# Reshaping a minibinder against a bacterial DUF6998 protein

A methionine sits beside an arginine on a helix of the target, a bacterial DUF6998 domain-containing protein, offering a flexible, oily side chain next to a positive charge.

Target sequence: MKLETYTTLELVRAYGEIQKELKSREVIRSKNVVGDLGEYIAINYYNKTPNLPNLQAAPTGTQNIDAISRNGDRYSIKSTTGNVTGVFYGLPNYNSDEKPIQKFEYVIIVKFGNNIDLEKIYELNWDQFLSMKKWHKRMQAWNLPVNNKLPLNSTIIFDSDKDTNFNF

Starting minibinder, 88 residues: GNYIKLSTLADYDFLYDKLEKEIEKIFEEAEAKGEPDDKMYPIIKKGLRKFFSGLGYDVNSDFFQDAMYDAMYDFLEEKFPDDFTDNN

Folding the sequences together gives this model.
């Protein structure tokens, strides 16, 4: 196999198929196998797209912040194959009187299909994030739903139905 | 950019397995004390954070919190499936 002849997206998909098979064999249990892949994809897409800001990865261990633009905007990047993101930590509970302290200026959501193919990238500003976040009562956690309301409350940065030649 | 490490995936799975066992233990103890169902998440979270901090984990790291969330989600979904139906 000549891996250097594959695009990054082809390699991402192949890696996802390997992980899916390893999960079916009960070798691995991780649910968020796309997290590092989505972060890589989002940063590279922004940097290669003329009308988007250049991003650089935030220092390891920075809570809630995965990338920073040249003008200092802080980005949280979430990846999912499903209909909800992972948790946004450090926000007041739904029943708190505390006003949330702004943790980032933007959220990027990288949506993969069930076959680990890149489907969409969304961007929300802080106000859109606040309006879209949902409290999970049992888990006592804030996430973002990835549903039919999301396109109406975000900017669609990438759409696989319209951009068939995207290559990293 | 970030790299995917196989050791990172193995570290997550090892942590998940330890979390799963400790979740079950804490849950059974809480049931024996008659704790109400709506208190199970905060009781288990507190117990996990105390136990794993004592083992040297950084319980405030995203790595730990993500693993804890996933393990608790799977466990509580099994115990209280009606709370985890897909409501749009």
């Amino acid at each position: 196999m000549k891996l250097e002849t594959y695009t990054t997206l082809e390699l991402v998909r192949a890696y996802g198929e390997i992980q899916k098979e390893l999960k079916s064999r009960e070798v691995i249990r991780s649910k968020n196998v796309v997290g590092d892949l989505g972060e890589y994809i989002a940063i590279n897409y922004y940097n290669k797209t003329p009308n988007l800001p250049n991003l650089q990865a935030a220092p390891t261990g920075t809570q809630n912040i995965d990338a920073i633009s040249r003008n200092g905007d802080r980005y949280s990047i979430k990846s999912t194959t499903g209909n909800v993101t992972g948790v946004f930590y450090g926000l007041p509970n739904y029943n708190s009187d505390e006003k949330p302290i702004q943790k980032f200026e933007y959220v990027i959501i990288v949506k993969f299909g069930n076959n680990i193919d890149l489907e969409k990238i969304y961007e929300l500003n802080w106000d859109q994030f606040l309006s879209m976040k949902k409290w999970h009562k049992r888990m006592q956690a804030w996430n973002l739903p990835v549903n039919n309301k999301l396109p109406l409350n975000s900017t669609i940065i990438f759409d696989s139905d319209k951009d068939t030649n995207f290559n990293f | 950019g970030n790299y995917i490490k196989l050791s990172t995936l193995a570290d997550y799975d090892f942590l998940y397995d330890k979390l799963e066992k400790e979740i079950e233990k804490i849950f059974e103890e809480a049931e024996a004390k008659g704790e109400p169902d709506d208190k199970m998440y905060p009781i288990i979270k507190k117990g996990l954070r105390k136990f794993f901090s004592g083992l040297g984990y950084d319980v405030n790291s995203d790595f730990f919190q993500d693993a804890m969330y996933d393990a608790m989600y799977d466990f509580l979904e099994e115990k209280f499936p009606d709370d985890f139906t897909d409501n749009n």

All structures and binding changes described here were computed, and none was measured in an experiment. Each trial made one or two swaps in the current lead, the best binder so far, and was compared with it.

## Trial 1: Ile4Leu/Asp66Lys

Binder Ile4, in the opening loop, rested on target Leu37, while Asp66 in helix 3 hydrogen-bonded to target Tyr89. The pair ranked better and became the current lead. The binder shifted: Leu4 had no lasting contact, Lys66 met target Gly61, and binder Tyr69 settled against target Tyr89. Reseating helix 3 may explain the gain, though neither swap was tested alone.

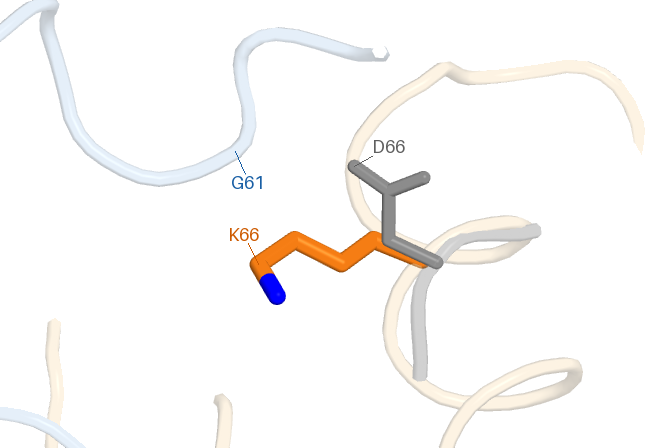
Asp66Lys near target Gly61, with the old binder overlaid on the new pose (old side chain gray, new orange, target residues blue). Here and below, any dashes link polar atoms that lie close in one sampled model; the discussion ignores those that don't recur across predictions.

## Trial 2: Asp62Gln/Asp83Trp

In helix 3, binder Asp62 touched target Gln63; in the tail loop, Asp83 formed a salt bridge with target Arg138. Predicted affinity was far lower. Gln62 kept its contact, but Trp83 gave up the bridge, and binder Asp37, Leu76 and Phe80 all lost hold of that arginine. The negative charge probably helped position it.

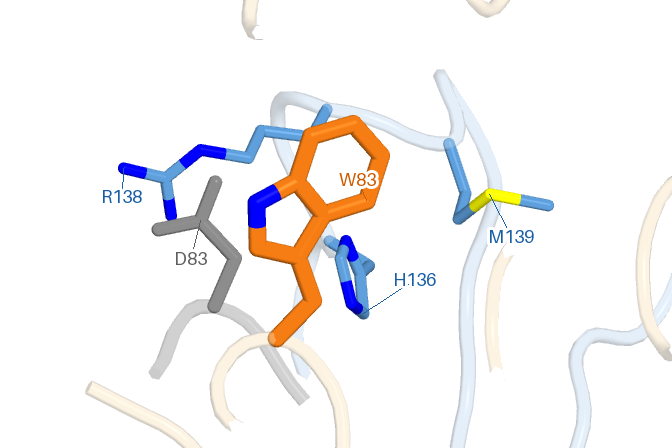
Asp83Trp with target His136, Arg138 and Met139.

## Trial 3: Asp13Tyr/Phe84His

Binder Asp13, in helix 1, had no stable partner, whereas Phe84 in the tail nestled against target His136, Arg138 and Met139. The variant ranked far worse and could not be placed reliably. Histidine, being smaller and more polar, may cover that patch poorly.

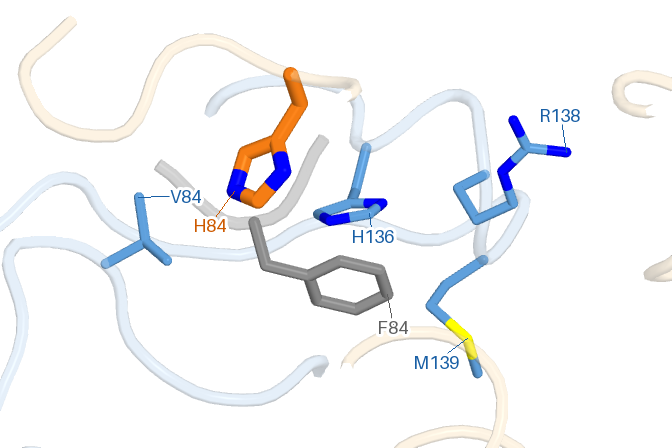
Phe84His, overlaid on the earlier pose, with target His136, Arg138 and Met139.

## Trial 4: Tyr69Leu/Asn88Trp

Binder Tyr69 in helix 3 leaned on target Tyr89, and the terminal Asn88 hydrogen-bonded to target Lys134. These swaps were predicted to diminish binding sharply. No dependable pose emerged, leaving both lost aromatic packing and a bulkier terminus as possible causes.

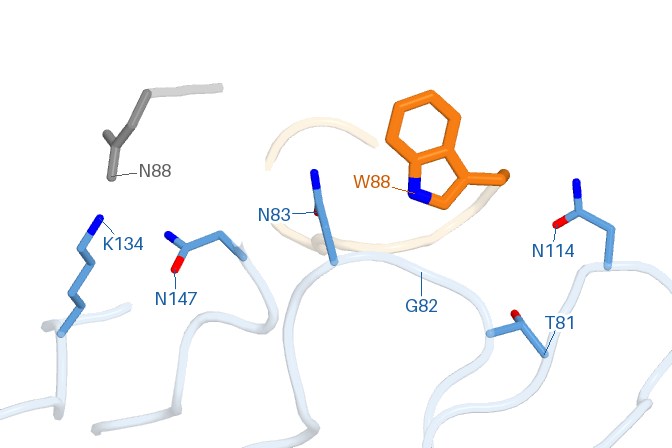
Asn88Trp, overlaid on the earlier pose, with target Asn83, Lys134 and Asn147.

## Trial 5: Asp13Tyr/Asp86Leu

The unengaged Asp13 was changed again, now with the tail's Asp86, which salt-bridged target Lys134 and hydrogen-bonded to target Asn147. The pair was predicted to be harmless, but was not kept. Tyr13 hydrogen-bonded to target Asp36, and Leu86 lay against target Asn83, Val84, Pro145 and Asn147, perhaps offsetting the lost polar bonds. This points to Phe84His as the likelier problem in trial 3.

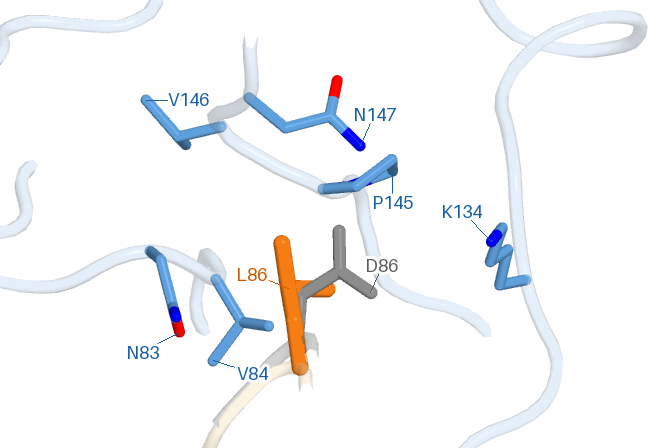
Asp86Leu with target Asn83, Val84, Lys134, Pro145 and Asn147.

## Trial 6: Asp13Leu

Binder Asp13, still without a regular partner, was swapped alone. The design ranked worse, although Leu13 reached target Ser30. The contacts do not explain the loss; possibly this polar neighborhood prefers a side chain that can hydrogen-bond, as aspartate and tyrosine can.

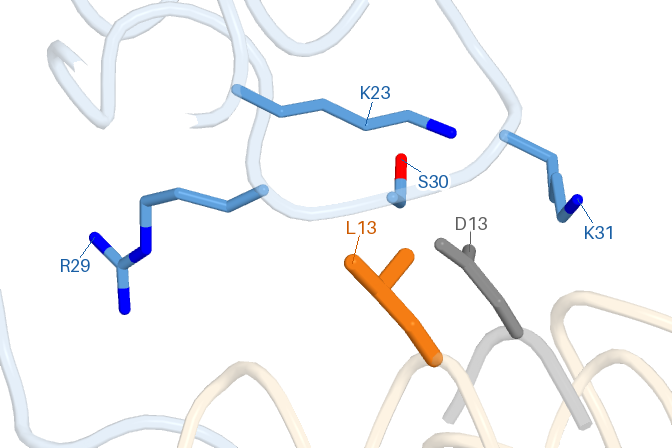
Asp13Leu with target Arg29, Ser30 and Lys31.

## Trial 7: Gln65Met/Phe84Leu

Binder Gln65 in helix 3 only grazed target Gln63, while Phe84 covered the patch around target Met139. Predicted affinity was much lower, and the binder's placement was uncertain. Losing the well-packed aromatic ring seems the likelier cause.

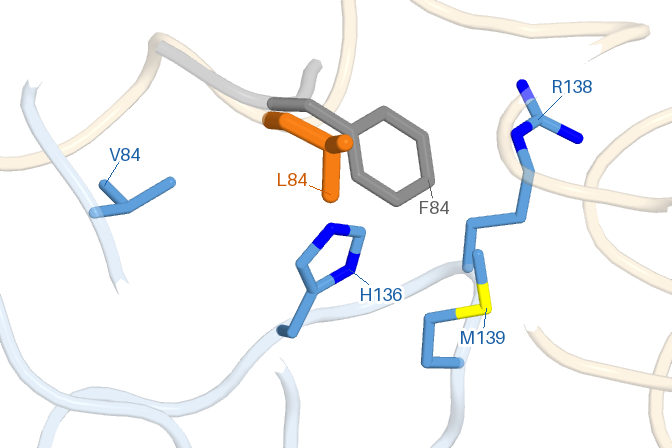
Phe84Leu with target Val84, His136, Arg138 and Met139.

## Trial 8: Asp37Glu/Asp62Gln

Binder Asp37 in helix 2 hydrogen-bonded through its backbone to target Arg138, and Asp62 touched target Gln63. The ranking was essentially unchanged, so the current lead stayed. Glu37 preserved the backbone bond, which needs no particular side chain, and Gln62 added a hydrogen bond to the backbone of target Gln63. By inference, Asp83Trp did the damage in trial 2.

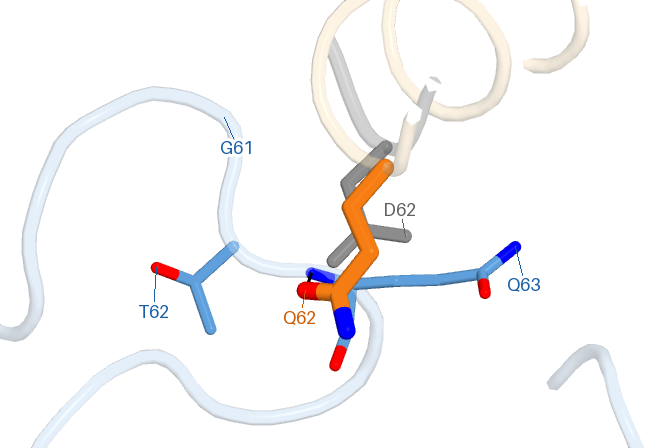
Asp62Gln with target Gly61, Thr62 and Gln63.

## Trial 9: Phe80Gln/Asp86Asn

In the binder's tail, Phe80 lay against target Arg138 and Asp86 paired with target Lys134. The combination was predicted to be very harmful and gave no trustworthy pose. Since leucine had been tolerated at position 86, suspicion falls on the missing Phe80 ring, although asparagine may offer neither aspartate's charge pairing nor leucine's packing.

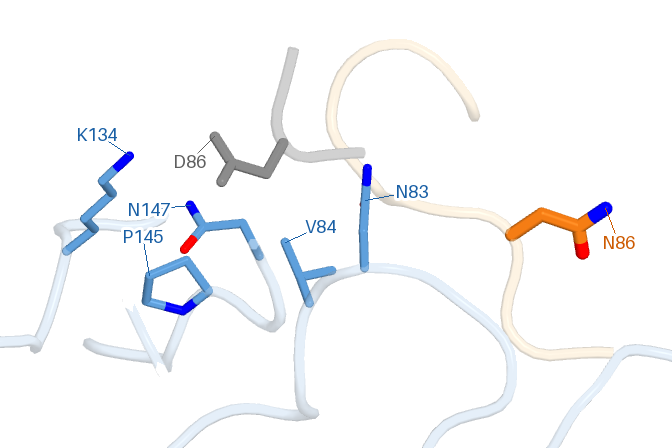
Asp86Asn, overlaid on the earlier pose, with target Asn83, Lys134 and Asn147.

## Trial 10: Asp83Thr/Phe84His

Binder Asp83 and Phe84 both held target Arg138, one by charge and the other by packing. This variant ranked far worse, with its position unresolved. Weakening both kinds of contact at once probably loosened the tail.

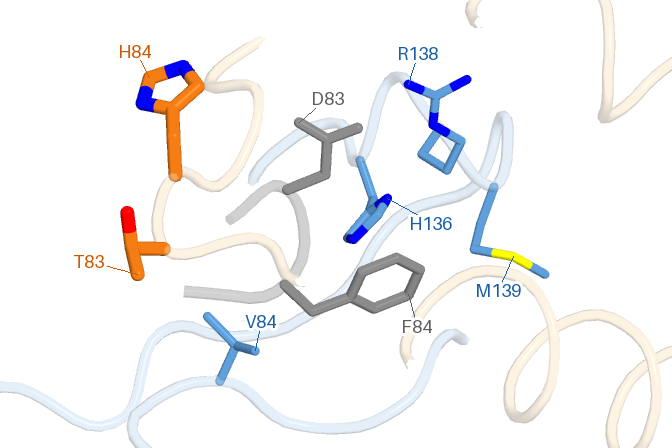
Asp83Thr/Phe84His, overlaid on the earlier pose, with target His136, Arg138 and Met139.

## Trial 11: Leu9Pro/Glu24Val

Neither Leu9 nor Glu24, both in binder helix 1, touched the target consistently. The swaps were predicted to boost binding, and both were carried forward. Pro9 merely brushed target Thr60 and Val24 remained unengaged, so contacts explain little. Proline can suit a helix's first turn, making an effect on the binder's own shape plausible.

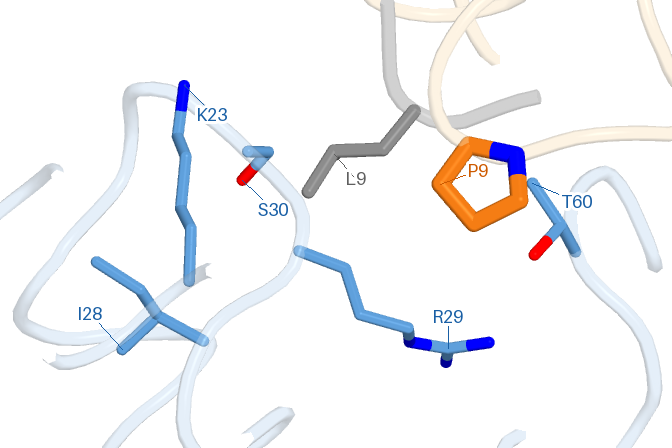
Leu9Pro with target Ile28, Arg29, Ser30 and Thr60.

## Trial 12: Asp83Trp/Phe84Ser

Binder Asp83 still bridged to target Arg138, and Phe84 still sat against target His136, Arg138 and Met139. Predicted affinity was far lower, and no convincing arrangement was found. Tryptophan's ring apparently could not make up for losing both the charge at 83 and the ring at 84.

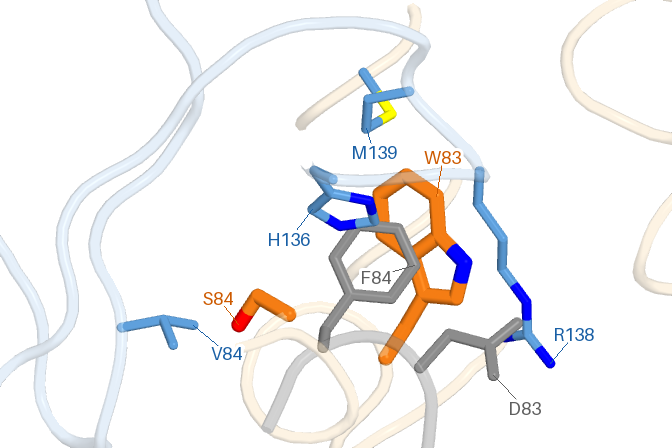
Asp83Trp/Phe84Ser with target His136, Arg138 and Met139.

## Trial 13: Tyr41Phe

Binder Tyr41 in helix 2 pressed against target Met139 and Gln140 and hydrogen-bonded to the methionine's backbone. The variant ranked far better and became the current lead. Phe41 kept the packing without the bond, while binder Gln65 and Lys66 gained contacts with target Tyr89, and binder Glu20 with target Arg29. Burying a hydroxyl costs it its bonds to water, and this one may not have repaid that cost, or may have hindered closer seating.

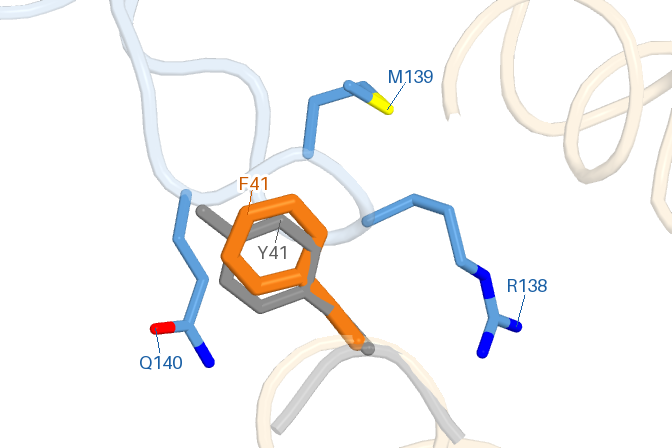
Tyr41Phe with target Arg138, Met139 and Gln140.

## Trial 14: Phe27Tyr/Thr85Lys

Binder Phe27 in helix 1 had no persistent target contact, and Thr85 in the tail skimmed target Asn83 and Val84. Predicted affinity hardly moved, and neither swap was retained. The contacts stayed as they were, suggesting that these peripheral positions have some freedom.

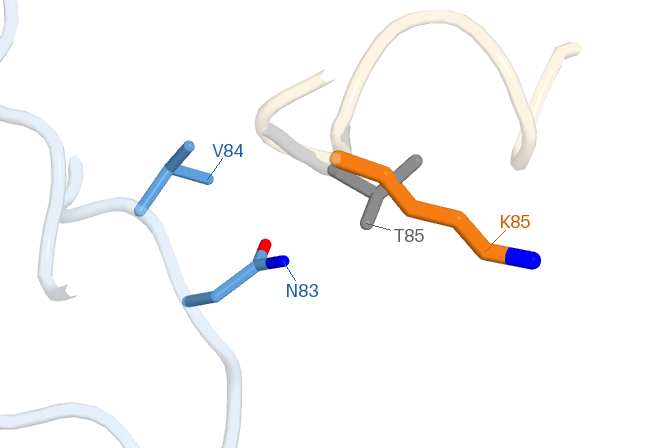
Thr85Lys with target Asn83 and Val84.

## Trial 15: Asp74Glu/Leu76Lys

Along binder helix 3, Asp74 touched target Lys31 and Leu76 touched target Arg138. The swaps were predicted to be strongly harmful, and the complex could not be modelled with confidence. Repulsion between the new lysine and the arginine is plausible, though the longer glutamate may have contributed.

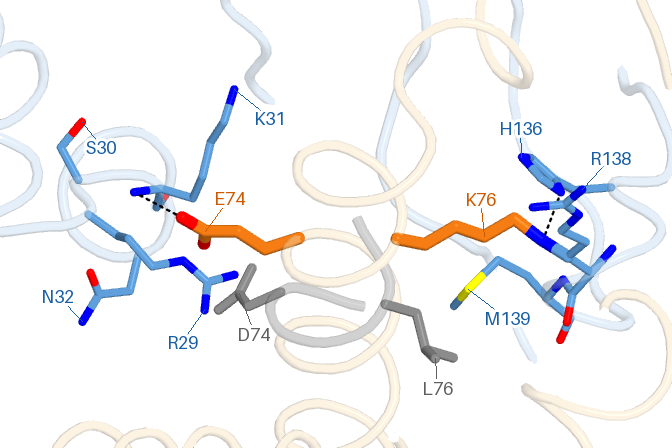
Asp74Glu/Leu76Lys with target Lys31, Arg138 and Met139.

## Trial 16: Tyr73Ile/Leu76Met

Binder Tyr73 in helix 3 spanned target Gly86, Val87 and Met139 and hydrogen-bonded to the backbone of target Thr85. Binder Leu76 flanked target Arg138. The design ranked far worse and lacked a reliable pose. Isoleucine has neither tyrosine's reach nor its hydroxyl, which probably mattered more than the milder swap at 76.

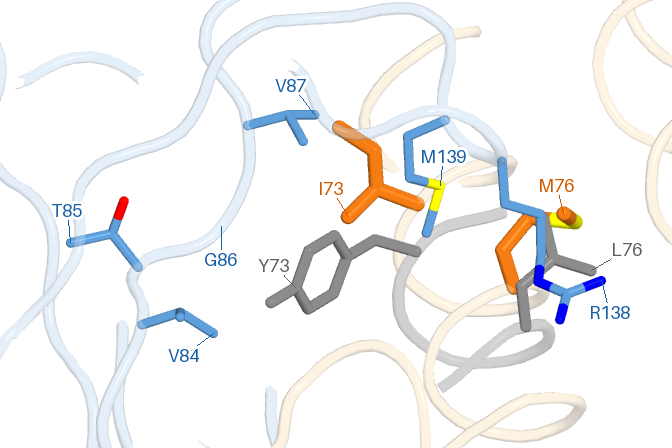
Tyr73Ile/Leu76Met with target Thr85, Gly86, Val87, Arg138 and Met139.

## Trial 17: Ser7Thr/Phe84Leu

Ser7, in the binder's opening loop, lightly touched target Thr60, while Phe84 engaged target His136, Arg138 and Met139. The pair was predicted to diminish binding greatly. Thr7 behaved like serine, but Leu84 lost the arginine, and binder Gln65 and Lys66 lost their contacts with target Tyr89. Hydrophobicity alone seems insufficient at 84, where a broad ring reached all three partners.

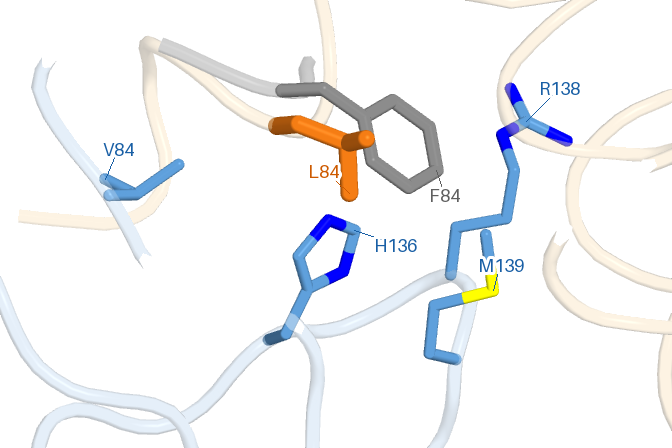
Phe84Leu with target Val84, His136, Arg138 and Met139.

## Trial 18: Phe41His/Phe63Met

Binder Phe41 rested on target Met139 and Gln140, and Phe63 in helix 3 on target Thr60 and Gly61. The variant ranked worse. Met63 kept the same partners, while His41 touched target Arg138 and restored the bond to the Met139 backbone; packing against target Arg29 and Lys31 was lost elsewhere. As with tyrosine, a polar ring at 41 may be a poor bargain, though Met63 could share the blame.

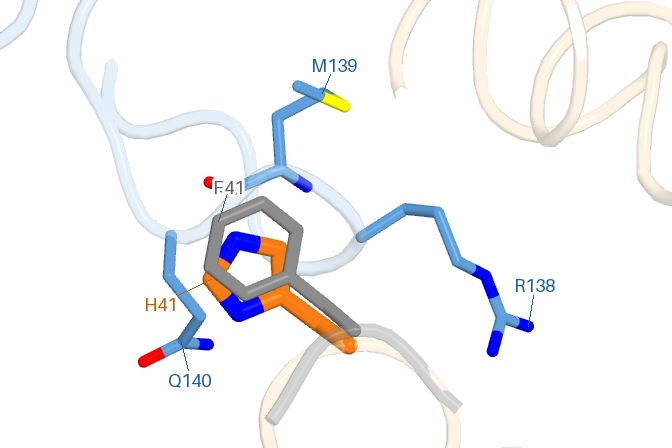
Phe41His with target Arg138, Met139 and Gln140.

## The final design

The best design came from trial 13. It carried Ile4Leu/Leu9Pro/Glu24Val/Tyr41Phe/Asp66Lys, ranked far better than the start, and had a confidently predicted interface.

Final sequence: GNYLKLSTPADYDFLYDKLEKEIVKIFEEAEAKGEPDDKMFPIIKKGLRKFFSGLGYDVNSDFFQKAMYDAMYDFLEEKFPDDFTDNN

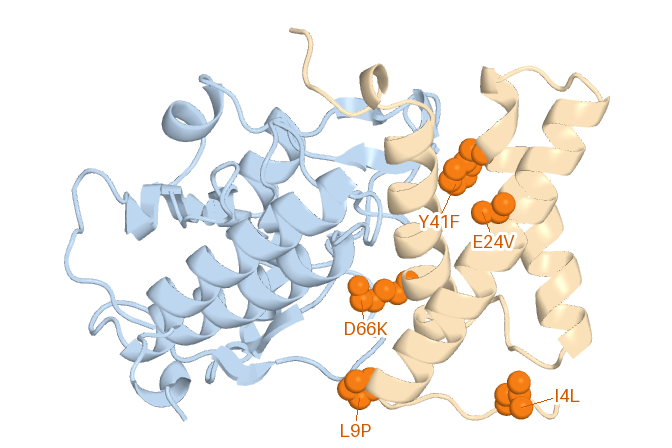
The final complex, with the target pale blue, the binder pale orange and side chains that differ from the start as orange spheres.

## What this target wants

The predictions favor a binder that surrounds target Arg138 and Met139 with nonpolar surface and a well-placed negative charge: phenylalanines at 41, 80 and 84, leucine at 76 and aspartate at 83. Of these, only Phe41 was isolated by a single swap; the others are inferred from paired swaps, most consistently Phe84.

They also favor keeping binder Tyr73 across target Gly86 and Val87, and binder Tyr69 and Lys66 beside target Tyr89. Binder positions 27, 37, 62 and 85 appeared more forgiving, and 86 seemed to accept either a salt bridge or nonpolar packing.

The predictions argue against smaller or polar residues at 84, losing the charge at 83, a positive charge at 76, leucine at 13 and polar rings at 41, even when such a ring adds a hydrogen bond.